The target was the flagellar protein FliT from Burkholderiales.

Target sequence: MNANEVLAMYENLAGLTRQMSEAAKAGDWNEFANLNVEAKVEARSAAAGMPALEGAQRLRKIDLLKQLMANDRAIRDVTEPFDGQLDRALQAH

Starting minibinder sequence: MKKKKEKKKKKSSKEERLLLALVDENIKIYREMVSLLEKIAEIISGSDPDDPDDEKVEKELDKALLRWIKLLEKNSKAFEKIIKLLKS

In silico complex, binder last:
Amino acid sequence: MNANEVLAMYENLAGLTRQMSEAAKAGDWNEFANLNVEAKVEARSAAAGMPALEGAQRLRKIDLLKQLMANDRAIRDVTEPFDGQLDRALQAH
Amino acid sequence: MKKKKEKKKKKSSKEERLLLALVDENIKIYREMVSLLEKIAEIISGSDPDDPDDEKVEKELDKALLRWIKLLEKNSKAFEKIIKLLKS
């Protein structure tokens, strides 16, 4: 990947995780799953290695990482209250 | 009549258990994602903005992203598994 491709990936991932947080808040788990597949596909090339970014591109990368963090935290805030529901359903029988 | 009600009830219980398993696995994955976010926030907080060549900081940020991507893949596989079981 080159620097522009890395930034495009980060921008697309930030947008996808924002849409995932919105789907989670709406309880639309089918849309959440579709968006998760899109994010996986988007990020596939990063495993081959990413160049170091400098200057304004590095600052943009850091800003996009902060957006990813906020979106993932929003998703956790939706899902955390359901922790242990499987165990409770099994015990009810 | 009773056959259809029983079959529908059994299928609904199977679907509920599979959906709860998906939720449980998703929660575990997102707990790890949040822990990774806390690491990323710590790395950014400790970095020197006047040192653009801090190779150590950039390596840690890239490593954190690669781990995050692996968690996305793990989450995608969990969804695929549950959807496949519901179709069978």

All structures and outcomes described here were computed, so they reflect the predicted quality of the interface and have not been tested by experiment.

The first step made the binder mutations E58D and D62E, and predicted affinity fell. In helix 3 of the starting binder, E58 had formed salt bridges with the target's R58 and K61, while D62 paired with that same lysine and lay against target M50. The mutant could not be placed on the target with confidence, so its contacts were unknown. Both mutations preserved charge, which suggested that side-chain length mattered at one or both sites. The starting sequence remained the working design.

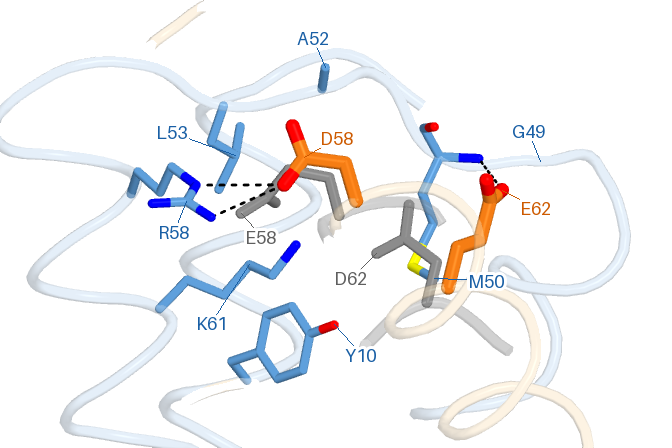
E58D and D62E near target M50, R58 and K61, with old side chains in gray, new ones in orange and target residues in blue. The close-ups each come from a single predicted structure, whose polar contacts are dashed; a bond that most other predictions lack is treated as absent in the text.

Next came M1Q and V23I, which improved predicted binding. Binder position 1, in a loop, had no lasting contact with the target as either residue. In helix 2, V23 had grazed the target's F82, and I23 found no consistent partner. The contacts did not explain the gain, but both mutations entered the working design.

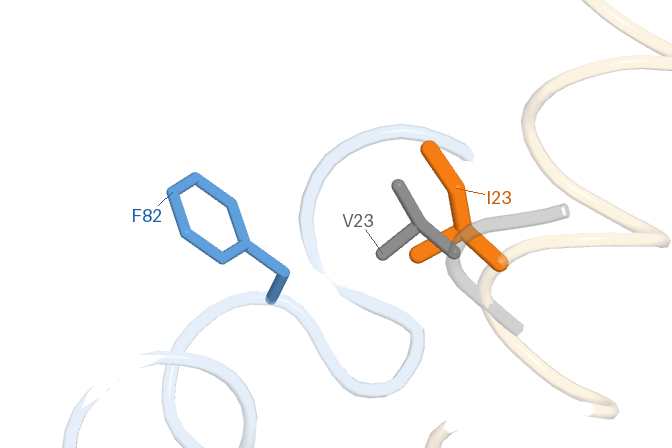
V23I beside target F82.

With I27T, the modelled interaction got weaker. The binder's I27, in helix 2, had rested against target T79, F82 and D83, whereas threonine only brushed D83. The smaller, more polar side chain probably covered this patch less well in this pose. Nearby, binder Y30 and V34 lost contact with target D72, although some new contacts formed elsewhere. Isoleucine was retained.

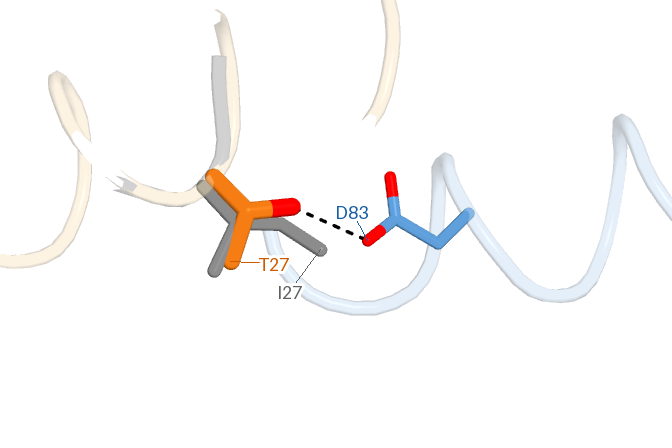
I27T near target D83, with the old binder laid onto the new pose.

The pair L65F and N75A, both in helix 3, was predicted to strengthen binding. The binder's L65 had touched target Y10 and M50; phenylalanine kept these and also reached the target's M9, L13 and L65. An aromatic ring plausibly filled this hydrophobic patch better than leucine. Binder N75 had only skimmed target F32 and N36, and alanine still skimmed N36. The contacts pointed toward F65, though the two mutations were never separated, and both were kept.

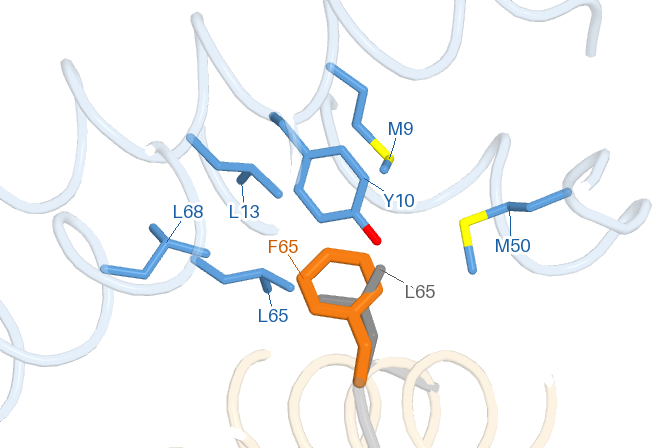
L65F among target M9, Y10, L13, M50, L65 and L68.

Computed binding went up with E16I and I69A. Binder position 16, in helix 2, had no stable contact before or after. In helix 3, I69 had sat against target A43, which alanine only just reached. Meanwhile, binder F65 gained target A46, and the binder's loop residues Q1 and P49 gained target F82 and L59, respectively, while a few helix 2 contacts were lost. Less bulk at position 69 may have let helix 3 settle more comfortably, but neither mutation was tested alone. Both were carried forward.

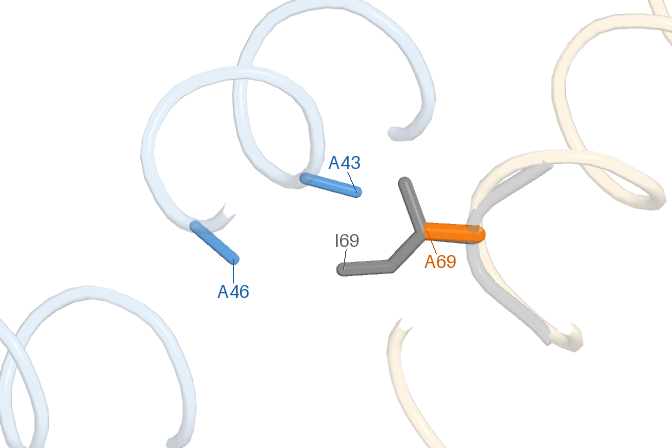
I69A opposite target A43 and A46.

The following step introduced Y30L and P49E, and predicted binding was reduced. In helix 2, the binder's Y30 had leaned on target I75, while leucine met T79 instead. The binder's loop residue P49 had touched target L59 and made a backbone hydrogen bond to target R58, and glutamate kept neither. The salt bridge from binder R31 to target E80 also disappeared. Losing either the large tyrosine or the proline's restraint on the loop could have been responsible, and the pair was discarded.

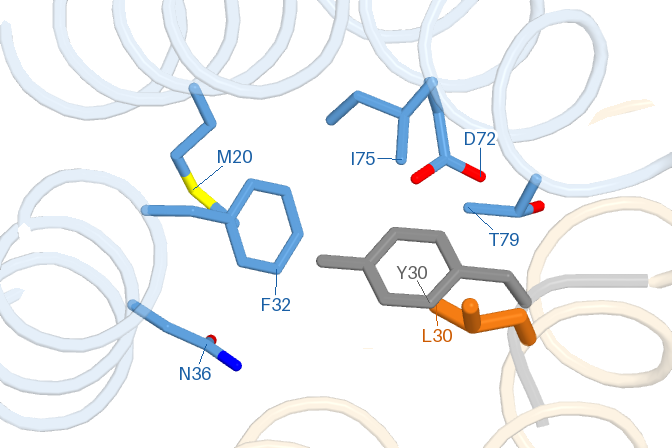
Y30L with target F32, D72, I75 and T79 nearby.

When A69M and L72E were made in helix 3, predicted affinity fell sharply. The binder's L72 had nestled against target A39 and K40. Glutamate lost that packing and made only glancing contact with target M20, N36 and R76, while the new methionine pressed on target A43 and the whole pose shifted. A carboxylate is costly to bury where a leucine fits, and renewed bulk at position 69 may have added to the problem. The working design stayed as it was.

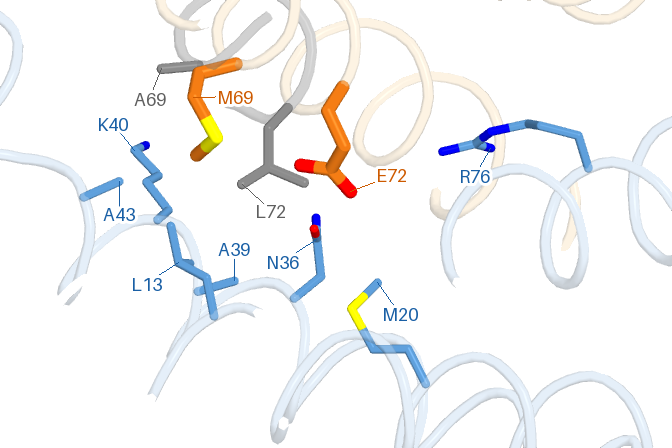
L72E and A69M facing target N36, A39, K40 and A43.

The single mutation N26H made the modelled interaction stronger. Asparagine at this helix 2 position had no regular partner, but histidine lay against the target's F32. Binder Y30 also regained target D72, and binder L37 regained target L68. The gain could be assigned to this mutation, perhaps because the imidazole ring offered more reach and surface than the small amide. H26 joined the working design.

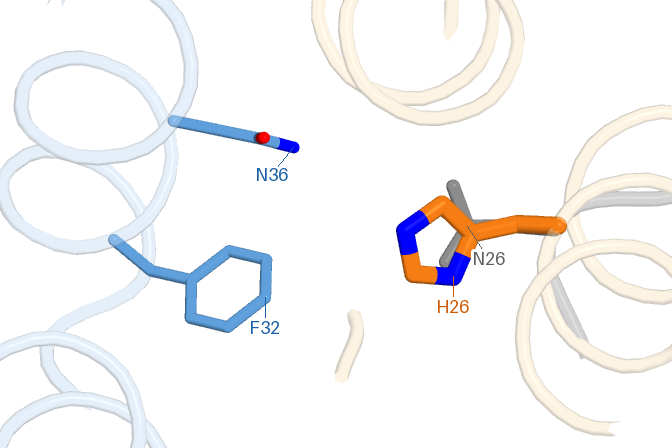
N26H near target F32 and N36.

S76Y and K87F, in helix 3, were together predicted to weaken binding. Tyrosine kept the serine's contacts with target N36 and K40 and added V37, but the binder's E80 lost both its contact with that valine and its salt bridge to target K40. Binder K87 had hydrogen-bonded to target N30, whereas phenylalanine found nothing to hold. The tyrosine may have crowded out a neighbor, or the missing hydrogen bond may have mattered more. Neither mutation was kept.

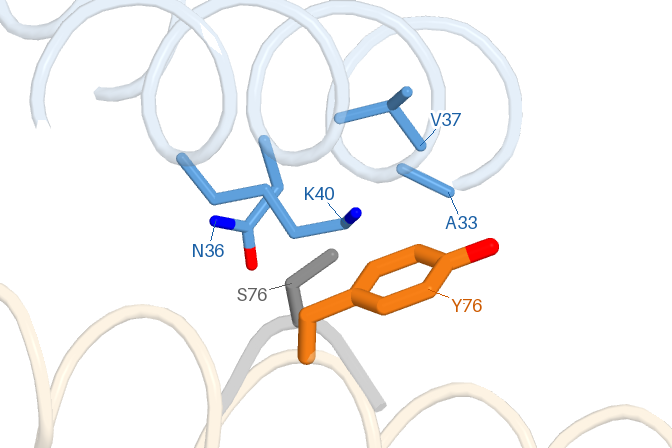
S76Y alongside target A33, N36, V37 and K40.

After I27M and E38Y in helix 2, computed binding went down. Of the isoleucine's target partners T79, F82 and D83, methionine retained only D83. Binder E38 had formed salt bridges with target R73 and R76, which tyrosine replaced with a hydrogen bond to R73. Binder H26 also came away from target F32. Poorer packing and lost charge pairing were both reasonable explanations, and the working design was left alone.

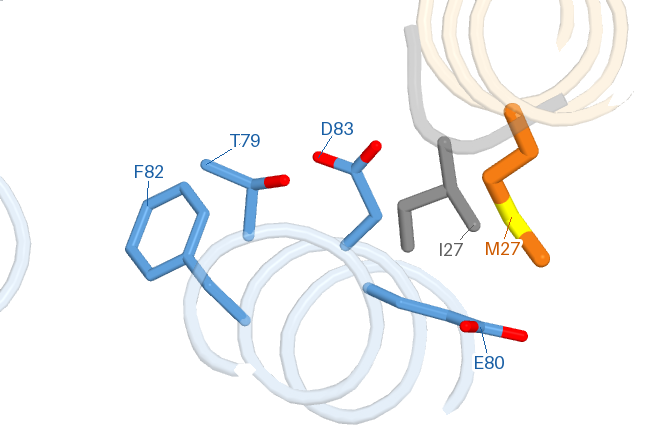
I27M by target T79, E80, F82 and D83.

The next step combined Y30R with E80K, and predicted affinity rose. The binder's Y30 had lain against target D72 and I75. Arginine kept the contact with I75, added target R76, hydrogen-bonded to target N36 and formed a salt bridge with D72. It seemed well suited to this mixed site, with a hydrocarbon stem for packing and a charged tip for polar partners.

At binder position 80, lysine still touched target V37 but gave up the salt bridge to target K40. Helix 2 contacts also rearranged: binder L19 and L20 engaged the target's D87, L90 and Q91 between them, H26 left target F32, and I27 now lay on target E80 and D83. R30 was the likelier source of the gain, although it was not tested alone. Both mutations passed into the working design.

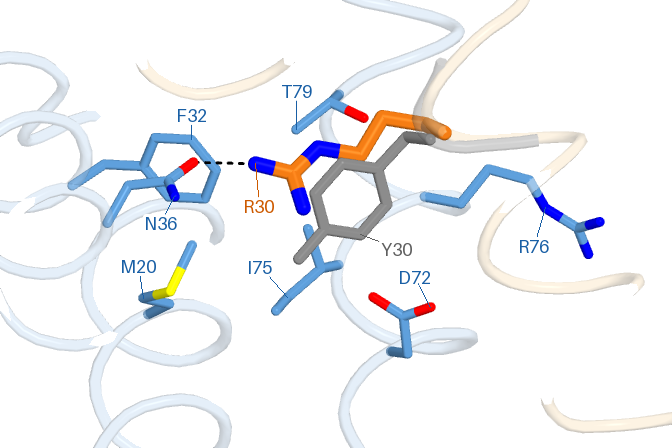
Y30R amid target N36, D72, I75 and R76.

Predicted binding was greatly reduced by I27F and R30I. Isoleucine at binder position 30 touched target R76, T79 and E80, but could not reproduce the arginine's salt bridge to D72 or hydrogen bond to N36. Phenylalanine at position 27 kept target E80 and lost D83. In addition, binder R31 lost its salt bridge to target E80, and binder M33 left target D72. The result fitted an important polar role for R30, though the bulky F27 may have contributed. Both mutations were dropped.

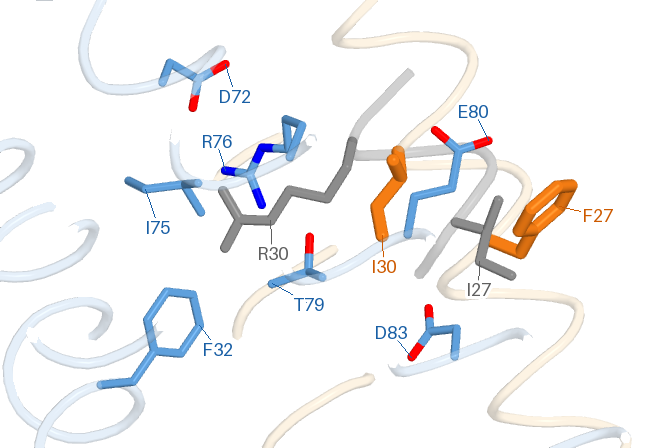
R30I and I27F near target D72, R76, T79, E80 and D83.

K3P left predicted binding essentially unchanged. This position lay in a loop at the binder's N terminus, where neither lysine nor proline held on to the target, so there was presumably little to gain or lose. The working design kept K3.

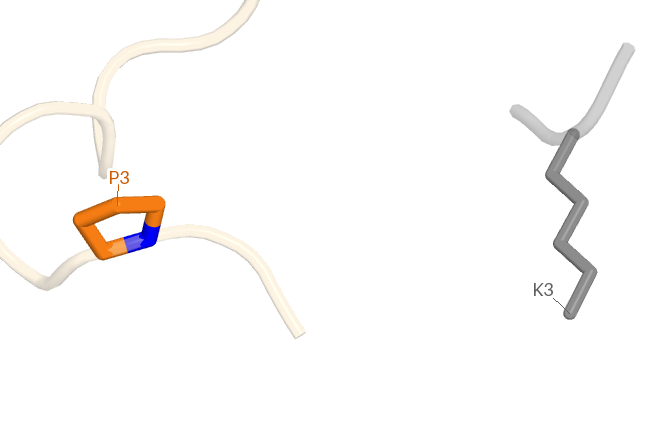
K3P with the old binder laid onto the new pose and no target residue close enough to draw.

K3P was then paired with I16K, and computed binding stayed about level. The proline again had no steady partner. Binder I16 by now brushed target L90, and lysine brushed both L90 and H93. Tolerance of a hydrophobic or a charged side chain suggested that position 16 lay at the fringe of the interface. Neither mutation was adopted.

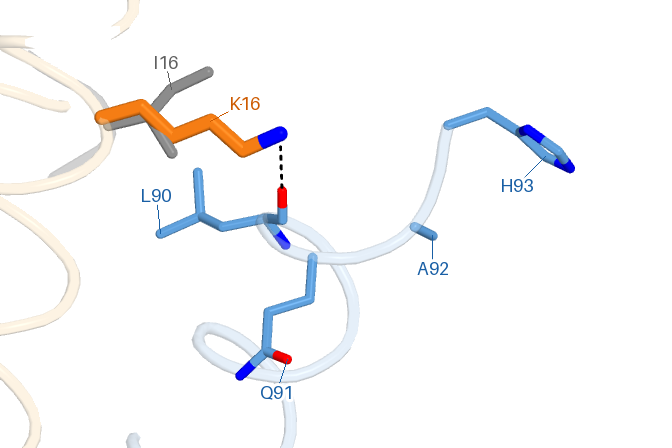
I16K near target L90, Q91, A92 and H93.

With E38L, predicted affinity hardly moved. The binder's E38 gave up its salt bridge to target R73, and leucine made only light contact with target M69. Salt bridges exposed to water often contribute little overall, which may have been the case here. This also hinted that losing the charge of E38 had not by itself caused the earlier result with I27M and E38Y, although the working design had changed since. Glutamate stayed.

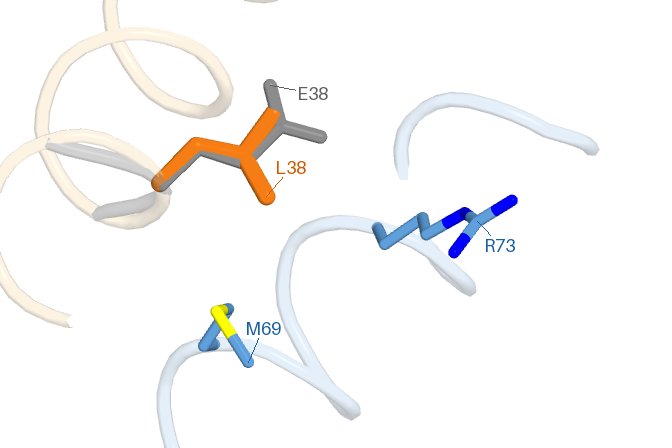
E38L beside target M69 and R73.

The helix 3 mutations S76A and I83L made no appreciable difference to the modelled interaction. Alanine lay against target N36 as serine had, suggesting that the hydroxyl was dispensable. Binder I83 had grazed target W29 and N30, while leucine sat more firmly on W29, and binder F65 and L66 picked up target M50. The extra contacts brought no evident benefit, and the pair was not kept.

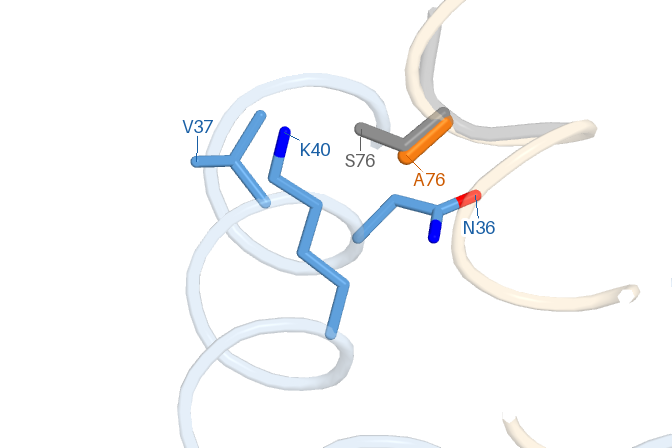
S76A next to target N36, V37 and K40.

E73D and K77D, also in helix 3, were predicted neither to strengthen nor to weaken binding. Binder E73 had rested on target K40 and formed a salt bridge with target R44. Aspartate kept both and added a salt bridge to K40, and binder D77 also paired with that lysine, which K77 had scarcely reached. The cost of stripping water from these charges may have offset their attraction. The working design did not change.

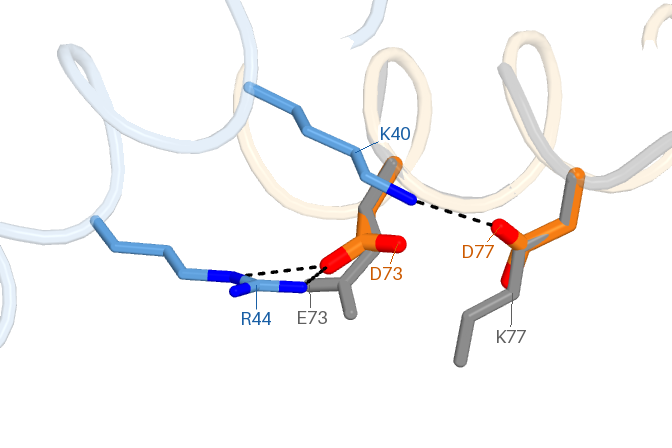
E73D and K77D opposite target K40 and R44.

I27T was tried again on the current working design, and predicted binding was about unchanged. The binder's I27 now contacted target E80 and D83; threonine kept the E80 contact and hydrogen-bonded to D83, although binder M33 lost target D72. Earlier, the same mutation had removed packing against target T79 and F82 without supplying that bond. Its effect thus appeared to depend on how helix 2 sat on the target. Isoleucine was retained.

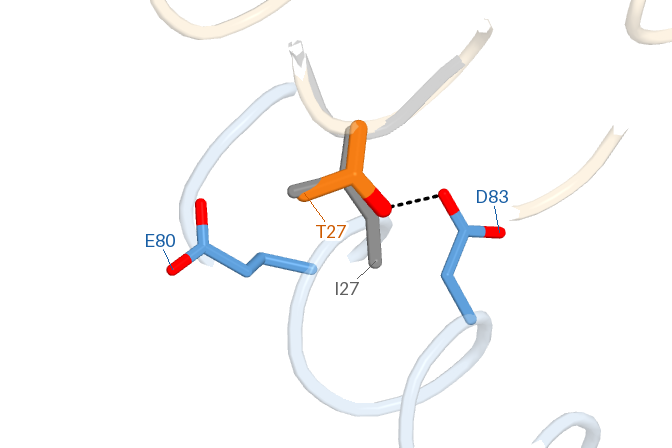
I27T beside target E80 and D83.

The best design overall was the one reached with Y30R and E80K, which also carried M1Q, E16I, V23I, N26H, L65F, I69A and N75A. Its predicted binding was far better than that of the starting design, and its interface was modelled with confidence.

Final sequence: QKKKKEKKKKKSSKEIRLLLALIDEHIKIRREMVSLLEKIAEIISGSDPDDPDDEKVEKELDKAFLRWAKLLEKASKAFKKIIKLLKS

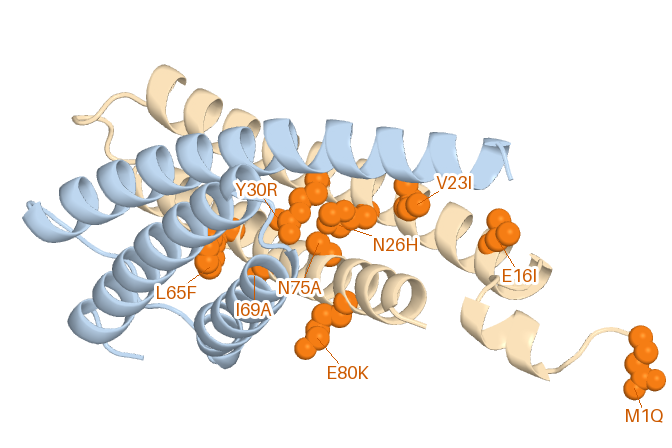
The whole final complex, with the target in pale blue, the binder in pale orange and side chains that differ from the start as orange spheres.

Taken together, the predictions favored a binder that met FliT with helices 2 and 3, combining hydrophobic packing with well-placed polar groups. On helix 2, they favored arginine at position 30, reaching target D72 and N36, and histidine at 26, which ended up against target T79 and hydrogen-bonded to D83. No replacement tried at position 27 outdid isoleucine. Binder L19, L20 and I23 covered the target's C-terminal stretch, while M33, V34, L37, I40, A41 and I44 lined the target helix from I62 to R76, though most of these were never varied.

On helix 3, the favored design had an aromatic ring at 65 for the target's M9, Y10 and L13 patch, small residues at 69 and 76, and leucine at 72 against target A39 and K40. It retained E58 and D62 for the target's R58 and K61, and K87 for target N30, with the untested W68 and F79 supplying further packing. Binder positions 3, 16, 38, 73, 77 and 83 each tolerated at least one substitution. Mostly on the evidence of paired mutations, the predictions argued against a charge at 72, bulk at 69 or 76, a purely aliphatic side chain at 30, methionine or phenylalanine at 27, replacing the proline at 49, and altering the lengths of the acidic side chains at 58 and 62.